The target is glutaredoxin.

Target sequence: MDVMDRIRQQVEENPVVIFMKGTPQFPMCGFSSRAAEALKRCEREFAYVNVLADQEVFQNLPRFADWPTFPQVYIDGELVGGCDITLELFENGELKKMVDEAHTRRAS

Starting binder: DNYDNMPVMVIFIFNFKDGSTRTISVGMTKKIYKKYADKYAELSKYTENADEETFEKVLKELEELKKEDPKIVISDQKGGIIKVR

Predicted starting complex, target first:
Amino acid sequence: MDVMDRIRQQVEENPVVIFMKGTPQFPMCGFSSRAAEALKRCEREFAYVNVLADQEVFQNLPRFADWPTFPQVYIDGELVGGCDITLELFENGELKKMVDEAHTRRAS
Amino acid sequence: DNYDNMPVMVIFIFNFKDGSTRTISVGMTKKIYKKYADKYAELSKYTENADEETFEKVLKELEELKKEDPKIVISDQKGGIIKVR
């Protein structure tokens, strides 16, 4: 499967996915750590991809998203942003709302 | 020590004869990395021309290290799902 097709499948098949350096259990950078923590605090399940373990995704996600950095957070197949945007949405309550709506829609 | 608590991730990339690859990621503190650095160097020698037996042997040896140092985090997957508690 082509790497672009694989990335598209990951973002479309999961209500919430974070592409990050490391894992939520063992983050490798502070930006990834903070974004993953914000998602954990939304209290819904989410998918993660450790780009350090997936070189094809690491090299190609910036081109797929037109977004040059990690982490990258996707909700309902759409890029929400990196660390700073995710934290801003968490602090104002919008991230929780988006995450809850994504799960509700997929539960149908 | 702050420096000794820095995160380190060792990535083993196994190259199989059919051209496929598999990975094992090992997360640890710098202090634990220093303790096992020679072991990781030894295990890295098995990643070329790998087969399933070699892959499972390396994974098993890494799990033995985790028994001694339980904060070691091992994954043979590129991603996963974080579940609600």

All structures and binding effects described here are computed predictions, and nothing has been measured.

## Candidate 1: K78Y

Binder Lys78, on strand 3, makes a backbone hydrogen bond with target Asn50 and rests against Ala53 and Asp54. What does K78Y do?

It is predicted to weaken binding. Tyr78 hydrogen-bonds to target Arg6 and Asp54, and binder Met9 reaches target Phe26, but these gains apparently do not repay the lost backbone bond and packing. The starting design remains the running best.

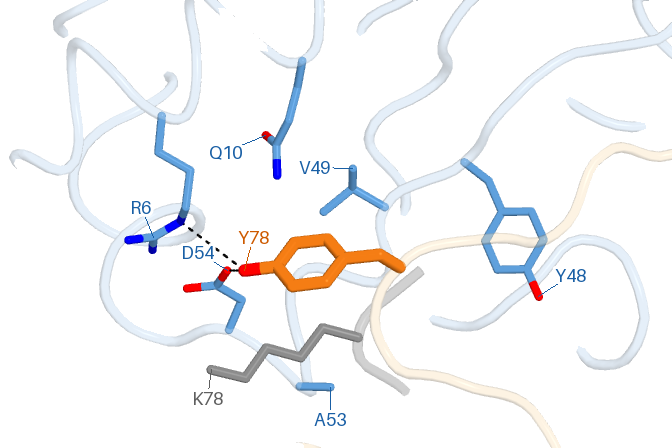
K78Y, with the old side chain in gray, the new one in orange, and target residues including Arg6, Ala53 and Asp54 in blue. These views use one predicted model apiece and draw its polar contacts as dashes; the discussion ignores those that don't recur across predictions.

## Candidate 2: I81M

On strand 4, binder Ile81 lies against target Glu45 and Ala47. Does I81M make a difference?

The modelled interface is about as good as before. Met81 keeps both contacts and adds target Phe46, while binder Thr23 meets target Ala53. Either hydrophobic side chain seems to serve, and the edit is not kept.

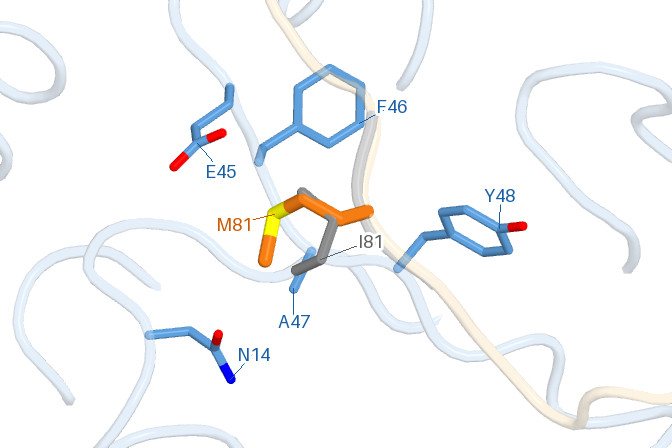
I81M beside target Glu45, Phe46 and Ala47.

## Candidate 3: I11W/M28W

Binder Ile11, on strand 1, contacts target Leu52, and binder Met28, on strand 2, grazes target Phe26. How does I11W/M28W fare?

The pair is predicted to be very harmful, and the binder can no longer be placed reliably on the target. Two bulky rings may crowd the interface or disturb the binder's sheet, though neither can be blamed individually.

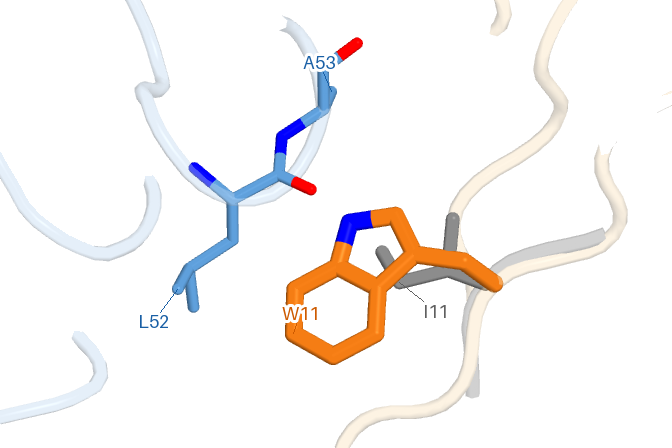
I11W near target Leu52 and Ala53, with the variant laid onto the earlier design's pose.

## Candidate 4: K83N

Binder Lys83, on strand 4, forms a salt bridge with target Glu45. What happens when K83N removes its charge?

The edit is predicted to be harmless, with no gain to carry forward. Asn83 only brushes target Glu45, which suggests that the salt bridge contributes little, as is common for charge pairs exposed to water.

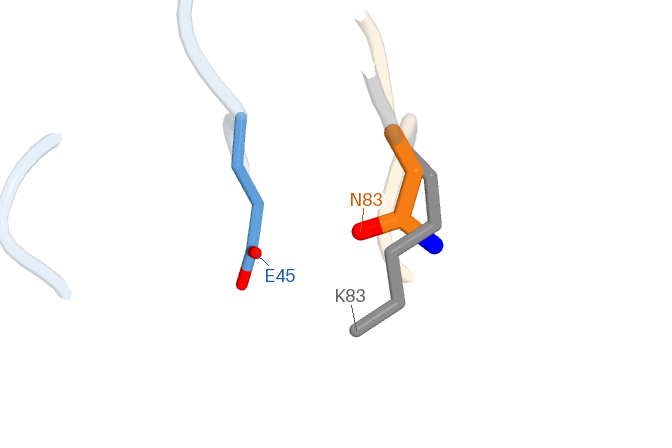
K83N next to target Glu45.

## Candidate 5: G27F

Binder Gly27, on strand 2, makes faint contact with target Phe26. What comes of adding an aromatic ring with G27F?

The modelled interface deteriorates sharply, leaving no dependable bound arrangement. Two phenylalanines can stack well if they have room, but glycine may mark a spot too tight for a ring.

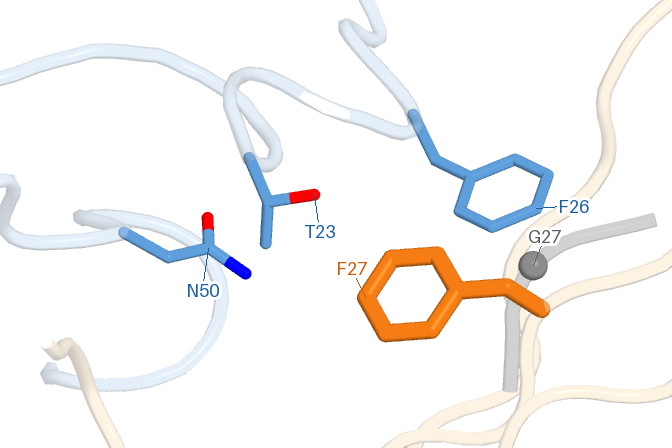
G27F with target Thr23, Phe26 and Asn50.

## Candidate 6: G80M/I81V

The binder's loop residue Gly80 shares a backbone hydrogen bond with target Tyr48, and binder Ile81 touches target Glu45 and Ala47. What is the effect of G80M/I81V?

Binding is predicted to weaken. Met80 keeps the bond and leans on target Tyr48, but Val81 loses target Ala47. Binder Met9, Val73 and Ser75 gain contacts with target Phe26, Gln25 and Thr23, respectively, while binder Lys78 lets go of target Asn50, Ala53 and Asp54. The losses may outweigh the gains, and either edit could be responsible.

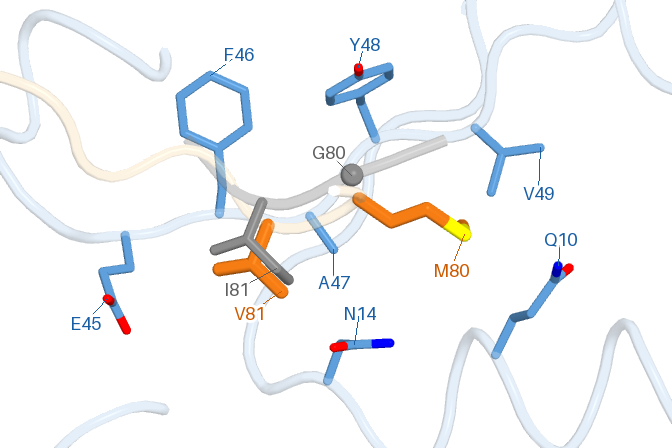
G80M/I81V alongside target Glu45, Ala47 and Tyr48.

## Candidate 7: V58I/K83I

Binder Val58, in helix 2, has no lasting contact with the target, whereas binder Lys83 pairs with target Glu45. Where does V58I/K83I lead?

It is predicted to be harmful. Ile83 settles against target Glu45 and Ala47, and binder Met9 and Val73 gain target Phe26 and Gln25, but binder Lys78 loses its partners. Since K83N is tolerated, the missing salt bridge is an unlikely explanation by itself. The cost could come from either new isoleucine.

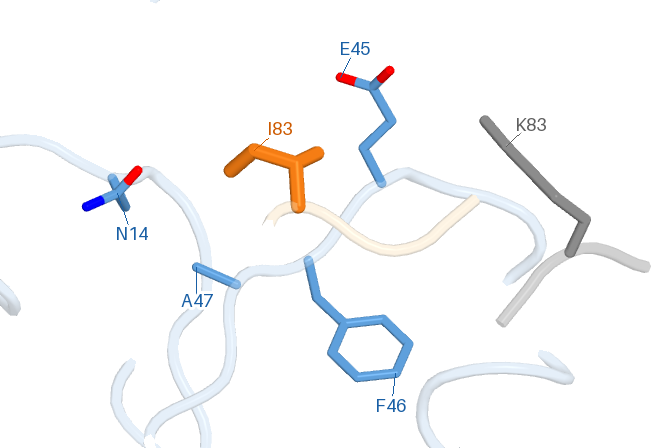
K83I near target Glu45 and Ala47, with the old binder laid onto the new pose.

## Candidate 8: I82R

Binder Ile82, on strand 4, nestles among target Pro24, Phe46 and Tyr48 and makes a backbone hydrogen bond with Phe46. How does the complex respond to I82R?

The modelled interface deteriorates. The binder shifts, and Arg82 lies against target Tyr48, bonding to it backbone to backbone. Binder Ile81 gains target Gln10 and Val49, and binder Met9 gains target Phe26, but binder Lys78 disengages. A long, charged side chain probably suits this nonpolar patch poorly.

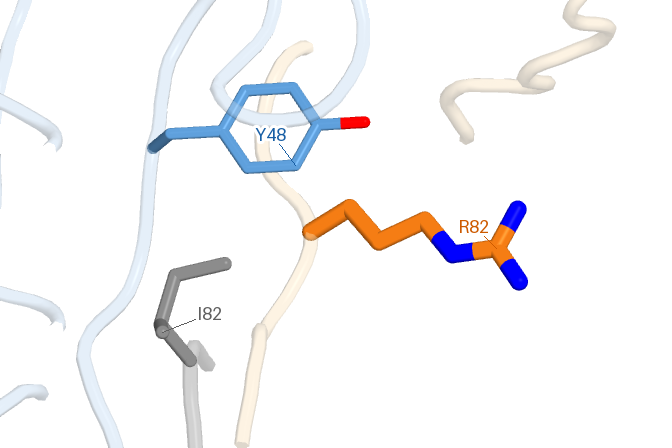
I82R beside target Tyr48, with the old binder superimposed on the new pose.

## Candidate 9: I11M/T23W

Binder Ile11 rests on target Leu52, and binder Thr23, on strand 2, skims target Ala53. What follows from I11M/T23W?

The pair is predicted to weaken binding greatly, and the binder's placement becomes uncertain. As in candidate 3, an edit at Ile11 comes with a new tryptophan on strand 2, so lost fit and added bulk are both plausible causes.

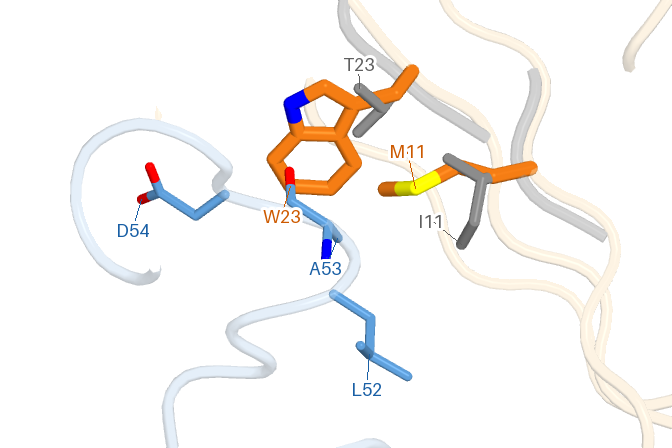
I11M/T23W near target Leu52, Ala53 and Asp54, with the variant laid onto the earlier design's pose.

## Candidate 10: I82G

Binder Ile82 contacts target Pro24, Phe46 and Tyr48, with a backbone bond to Phe46. What happens when I82G removes the side chain?

The edit is predicted to strengthen binding, and this candidate becomes the running best. The binder shifts so that Gly82 takes the backbone bond to target Tyr48 once made by Gly80. Binder Met9, Val73 and Gln77 gain target Phe26, Gln25 and Tyr48, respectively, while binder Lys78 loses its contacts. Arginine produces a similar shift with a poorer outcome, so glycine's advantage may be that it lets the backbones pair with no side chain to accommodate.

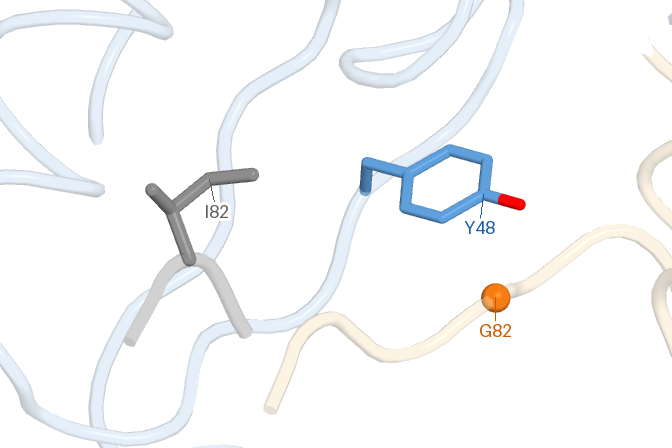
I82G beside target Tyr48, with the old binder laid onto the new pose.

## Candidate 11: Q77K

Binder Gln77, on strand 3, now lies against target Tyr48. How does Q77K compare?

It is predicted to be harmful. Lys77 finds no stable partner, although binder Lys83 picks up target Glu45. Glutamine's flat, neutral amide may sit against the tyrosine more readily than a flexible, charged lysine does.

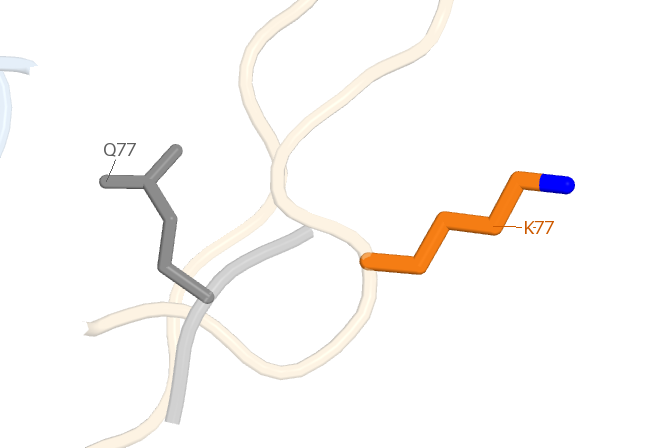
Q77K, with the old binder laid onto the new pose and no target residue close enough to draw.

## Candidate 12: G79P/I81L

Binder Gly79, in the loop, grazes target Gln10, and binder Ile81 now contacts target Ala47 and Val49. What does G79P/I81L bring?

The modelled interface deteriorates severely. Pro79 has no persistent target contact, and Leu81 keeps only target Ala47. Proline may restrict the loop's shape, or leucine may fit the strand less well, but the two effects cannot be separated.

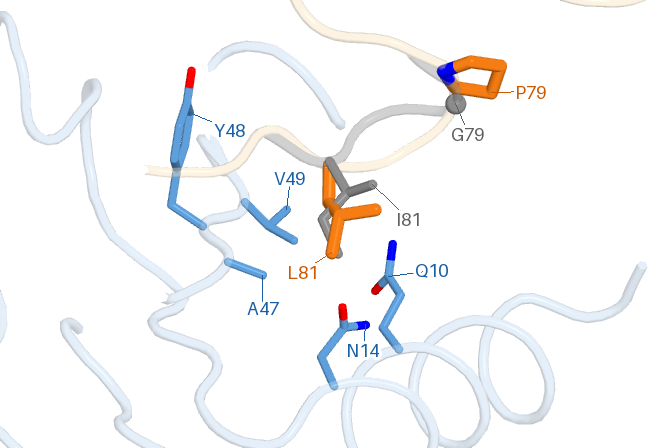
G79P/I81L with target Gln10, Ala47 and Val49.

## Candidate 13: P7K/K30M

Binder Pro7, on strand 1, sits against target Phe26 and Met28, while binder Lys30, in helix 1, has no regular target partner. What is the result of P7K/K30M?

The pair is predicted to be helpful, and both edits join the running best. Lys7 retains proline's contacts and adds a hydrogen bond to the backbone of target Pro27. Lysine's nonpolar stem and polar tip could explain the gain, but Met30, though it makes no steady contact, may contribute indirectly.

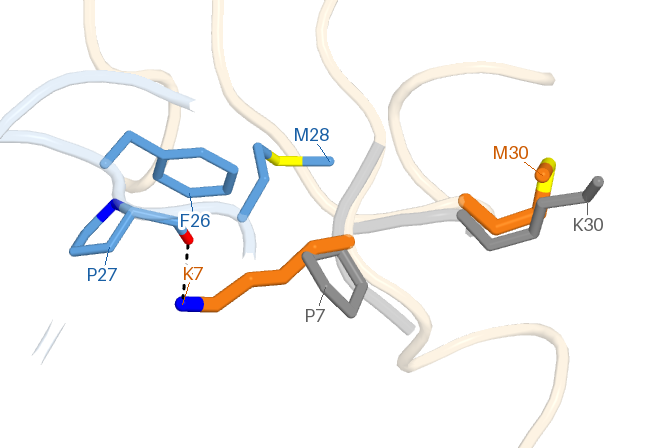
P7K/K30M, shown with target Phe26, Pro27 and Met28.

## Candidate 14: G80A

Binder Gly80 now only brushes target Gln10, Tyr48 and Val49. Does the methyl group added by G80A matter?

It is predicted to weaken binding. Ala80 stays in faint contact with target Gln10 and Val49, while binder Ser75 gains packing and a hydrogen bond with target Thr23. These contacts do not explain the decline, though the loop may prefer glycine's flexibility.

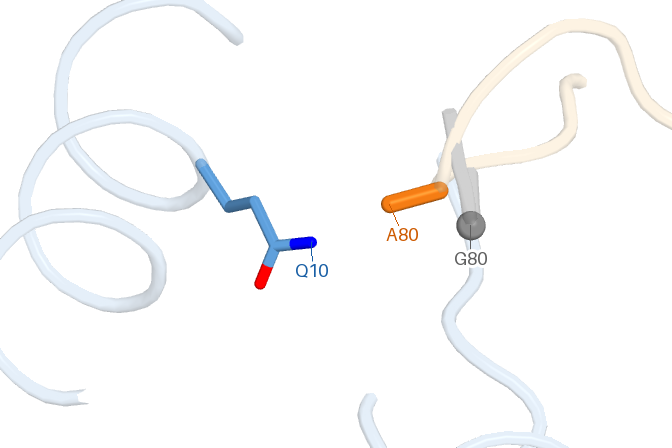
G80A near target Gln10.

## Candidate 15: S75I

Binder Ser75, on strand 3, lightly touches target Thr23, Gln25 and Tyr48. What does the larger, nonpolar side chain of S75I do?

Predicted binding is essentially unchanged, and serine stays. Ile75 presses against target Gln25 and binder Lys83 meets target Glu45, but binder Val73 and Gln77 lose target Gln25 and Tyr48. The exchanges seem to cancel.

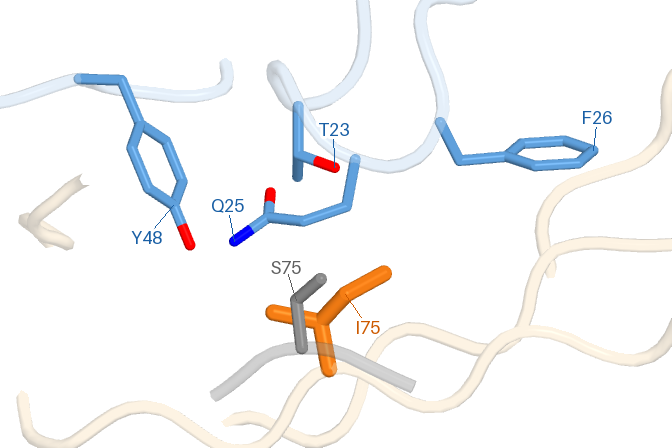
S75I among target Thr23, Gln25, Phe26 and Tyr48.

## Candidate 16: G79N

Binder Gly79 has only glancing contact with target Gln10. How does the loop take G79N?

The modelled interface improves, and the edit enters the running best. Asn79 still just grazes target Gln10, so contacts offer no explanation. Asparagine readily adopts turn conformations otherwise typical of glycine, and it may steady the loop in a shape that proline cannot take.

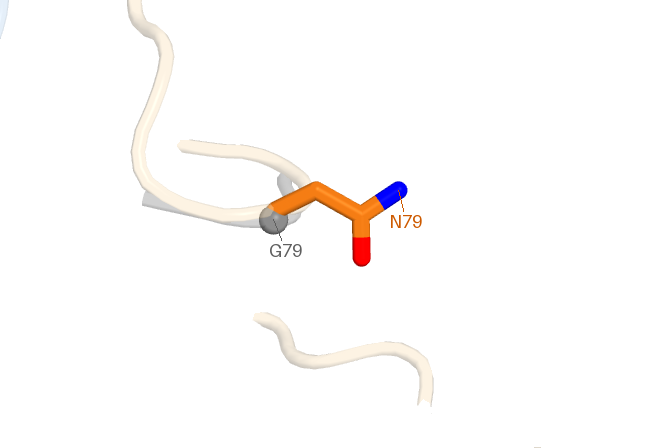
G79N, with no target residue near enough to be drawn.

## Candidate 17: G82M/V84N

Binder Gly82 pairs with the backbone of target Tyr48. Farther along strand 4, Val84 now fills Ile82's former place among target Pro24, Phe46 and Tyr48, with a backbone bond to Phe46. What does G82M/V84N do?

It is predicted to be very harmful. The binder slips back toward its starting alignment: Met82 bonds to the backbone of target Phe46 and contacts Pro24, Lys40 and Phe46. Asn84 moves to target Glu43 and Arg44, hydrogen-bonding to the Glu43 backbone. Binder Lys78 regains its original partners, but binder Met9 loses target Gly22, and binder Val73 and Ser75 lose target Gln25. The nonpolar patch may attract methionine in preference to asparagine, pulling the strand back, though neither edit is tested alone.

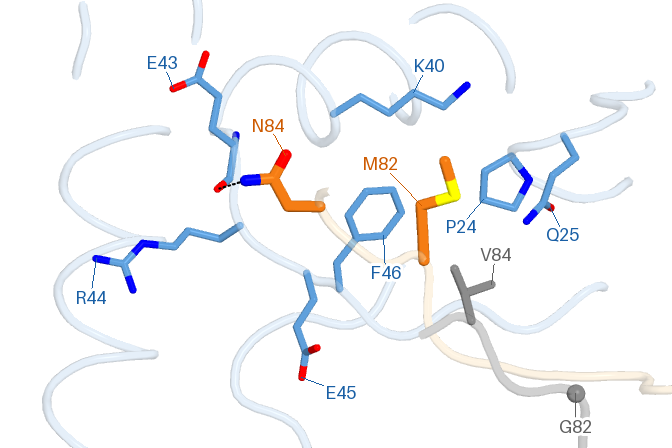
G82M/V84N near target Pro24, Lys40, Glu43, Arg44 and Phe46, with the old binder laid onto the new pose.

## Candidate 18: M9D

Binder Met9, on strand 1, lies across target Gly22, Phe26 and Met28. What is the effect of M9D?

Binding is predicted to weaken greatly. Asp9 keeps only target Met28. Aspartate probably lacks the reach to cover this largely nonpolar surface, and burying its charge there would be costly.

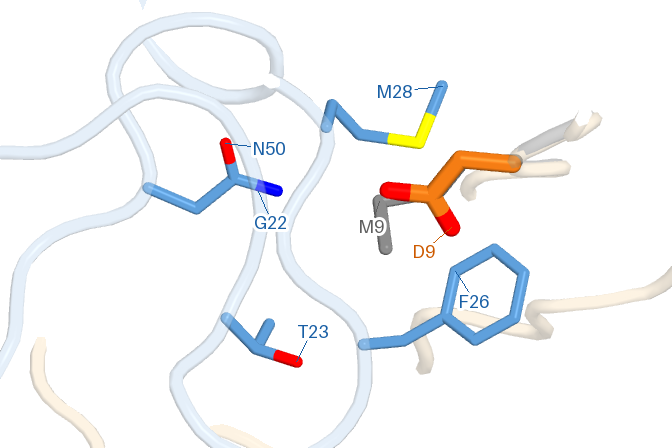
M9D facing target Gly22, Phe26 and Met28.

## Candidate 19: G80A

Binder Gly80, now next to Asn79, skims target Tyr48 and Val49. How does G80A fare in this setting?

Here it is predicted to be harmless, but it brings no gain and is not kept. Ala80 lightly touches target Gln10, Tyr48, Val49 and Asp54, while binder Ser75 loses a hydrogen bond to target Gln25. The contrast with candidate 14 suggests that an edit's cost can depend on its neighbor in the loop.

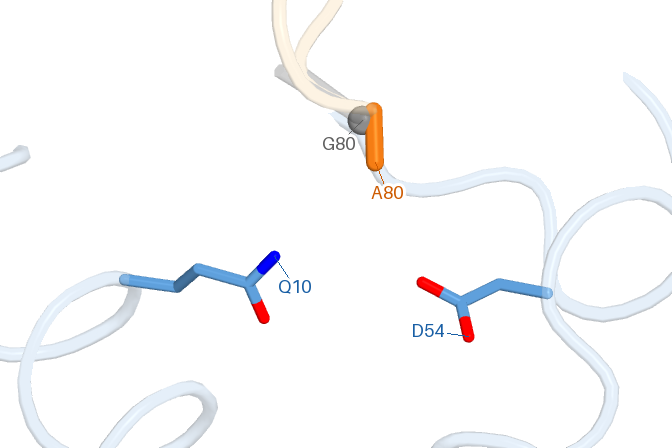
G80A with target Gln10 and Asp54.

## The resulting design

The best design overall is candidate 16, which carries P7K/K30M/G79N/I82G and is predicted to bind far better than the starting binder, with a confidently modelled interface.

Its sequence: DNYDNMKVMVIFIFNFKDGSTRTISVGMTMKIYKKYADKYAELSKYTENADEETFEKVLKELEELKKEDPKIVISDQKNGIGKVR

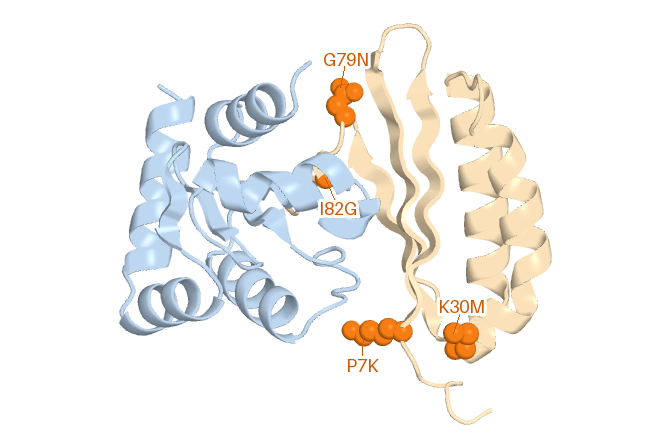
The whole final complex, with the target in pale blue, the binder in pale orange, and side chains that differ from the start as orange spheres.

## What glutaredoxin asks of a binder

The predictions favor a binder strand that pairs with the target's own, through backbone bonds from Gly82 to target Tyr48 and from Val84 to target Phe46. Glycine does best among the residues tried at position 82, with a hydrophobic side chain at 84 covering target Pro24, Phe46 and Tyr48. Binder Gln77 adds packing and a hydrogen bond to that tyrosine, and asparagine is preferred at loop position 79.

They also favor nonpolar cover for the target loop from Gly22 to Met28. Binder Met9 appears central, supported by Val73 and the stem of Lys7, while Lys7 and Ser75 supply hydrogen bonds. Binder Ile11 provides further packing against target Leu52 and Ala53. Binder positions 75, 81 and 83 each tolerate the single edit tried there, although the last two are tested alone only in the starting alignment.

The predictions disfavor aspartate at binder position 9, phenylalanine at 27, lysine at 77, tyrosine at 78 and arginine at 82, and they show no benefit from enlarging Gly80. Tryptophans on strands 1 and 2, proline at 79, and methionine at 82 with asparagine at 84 also look best avoided, though that evidence comes only from paired edits.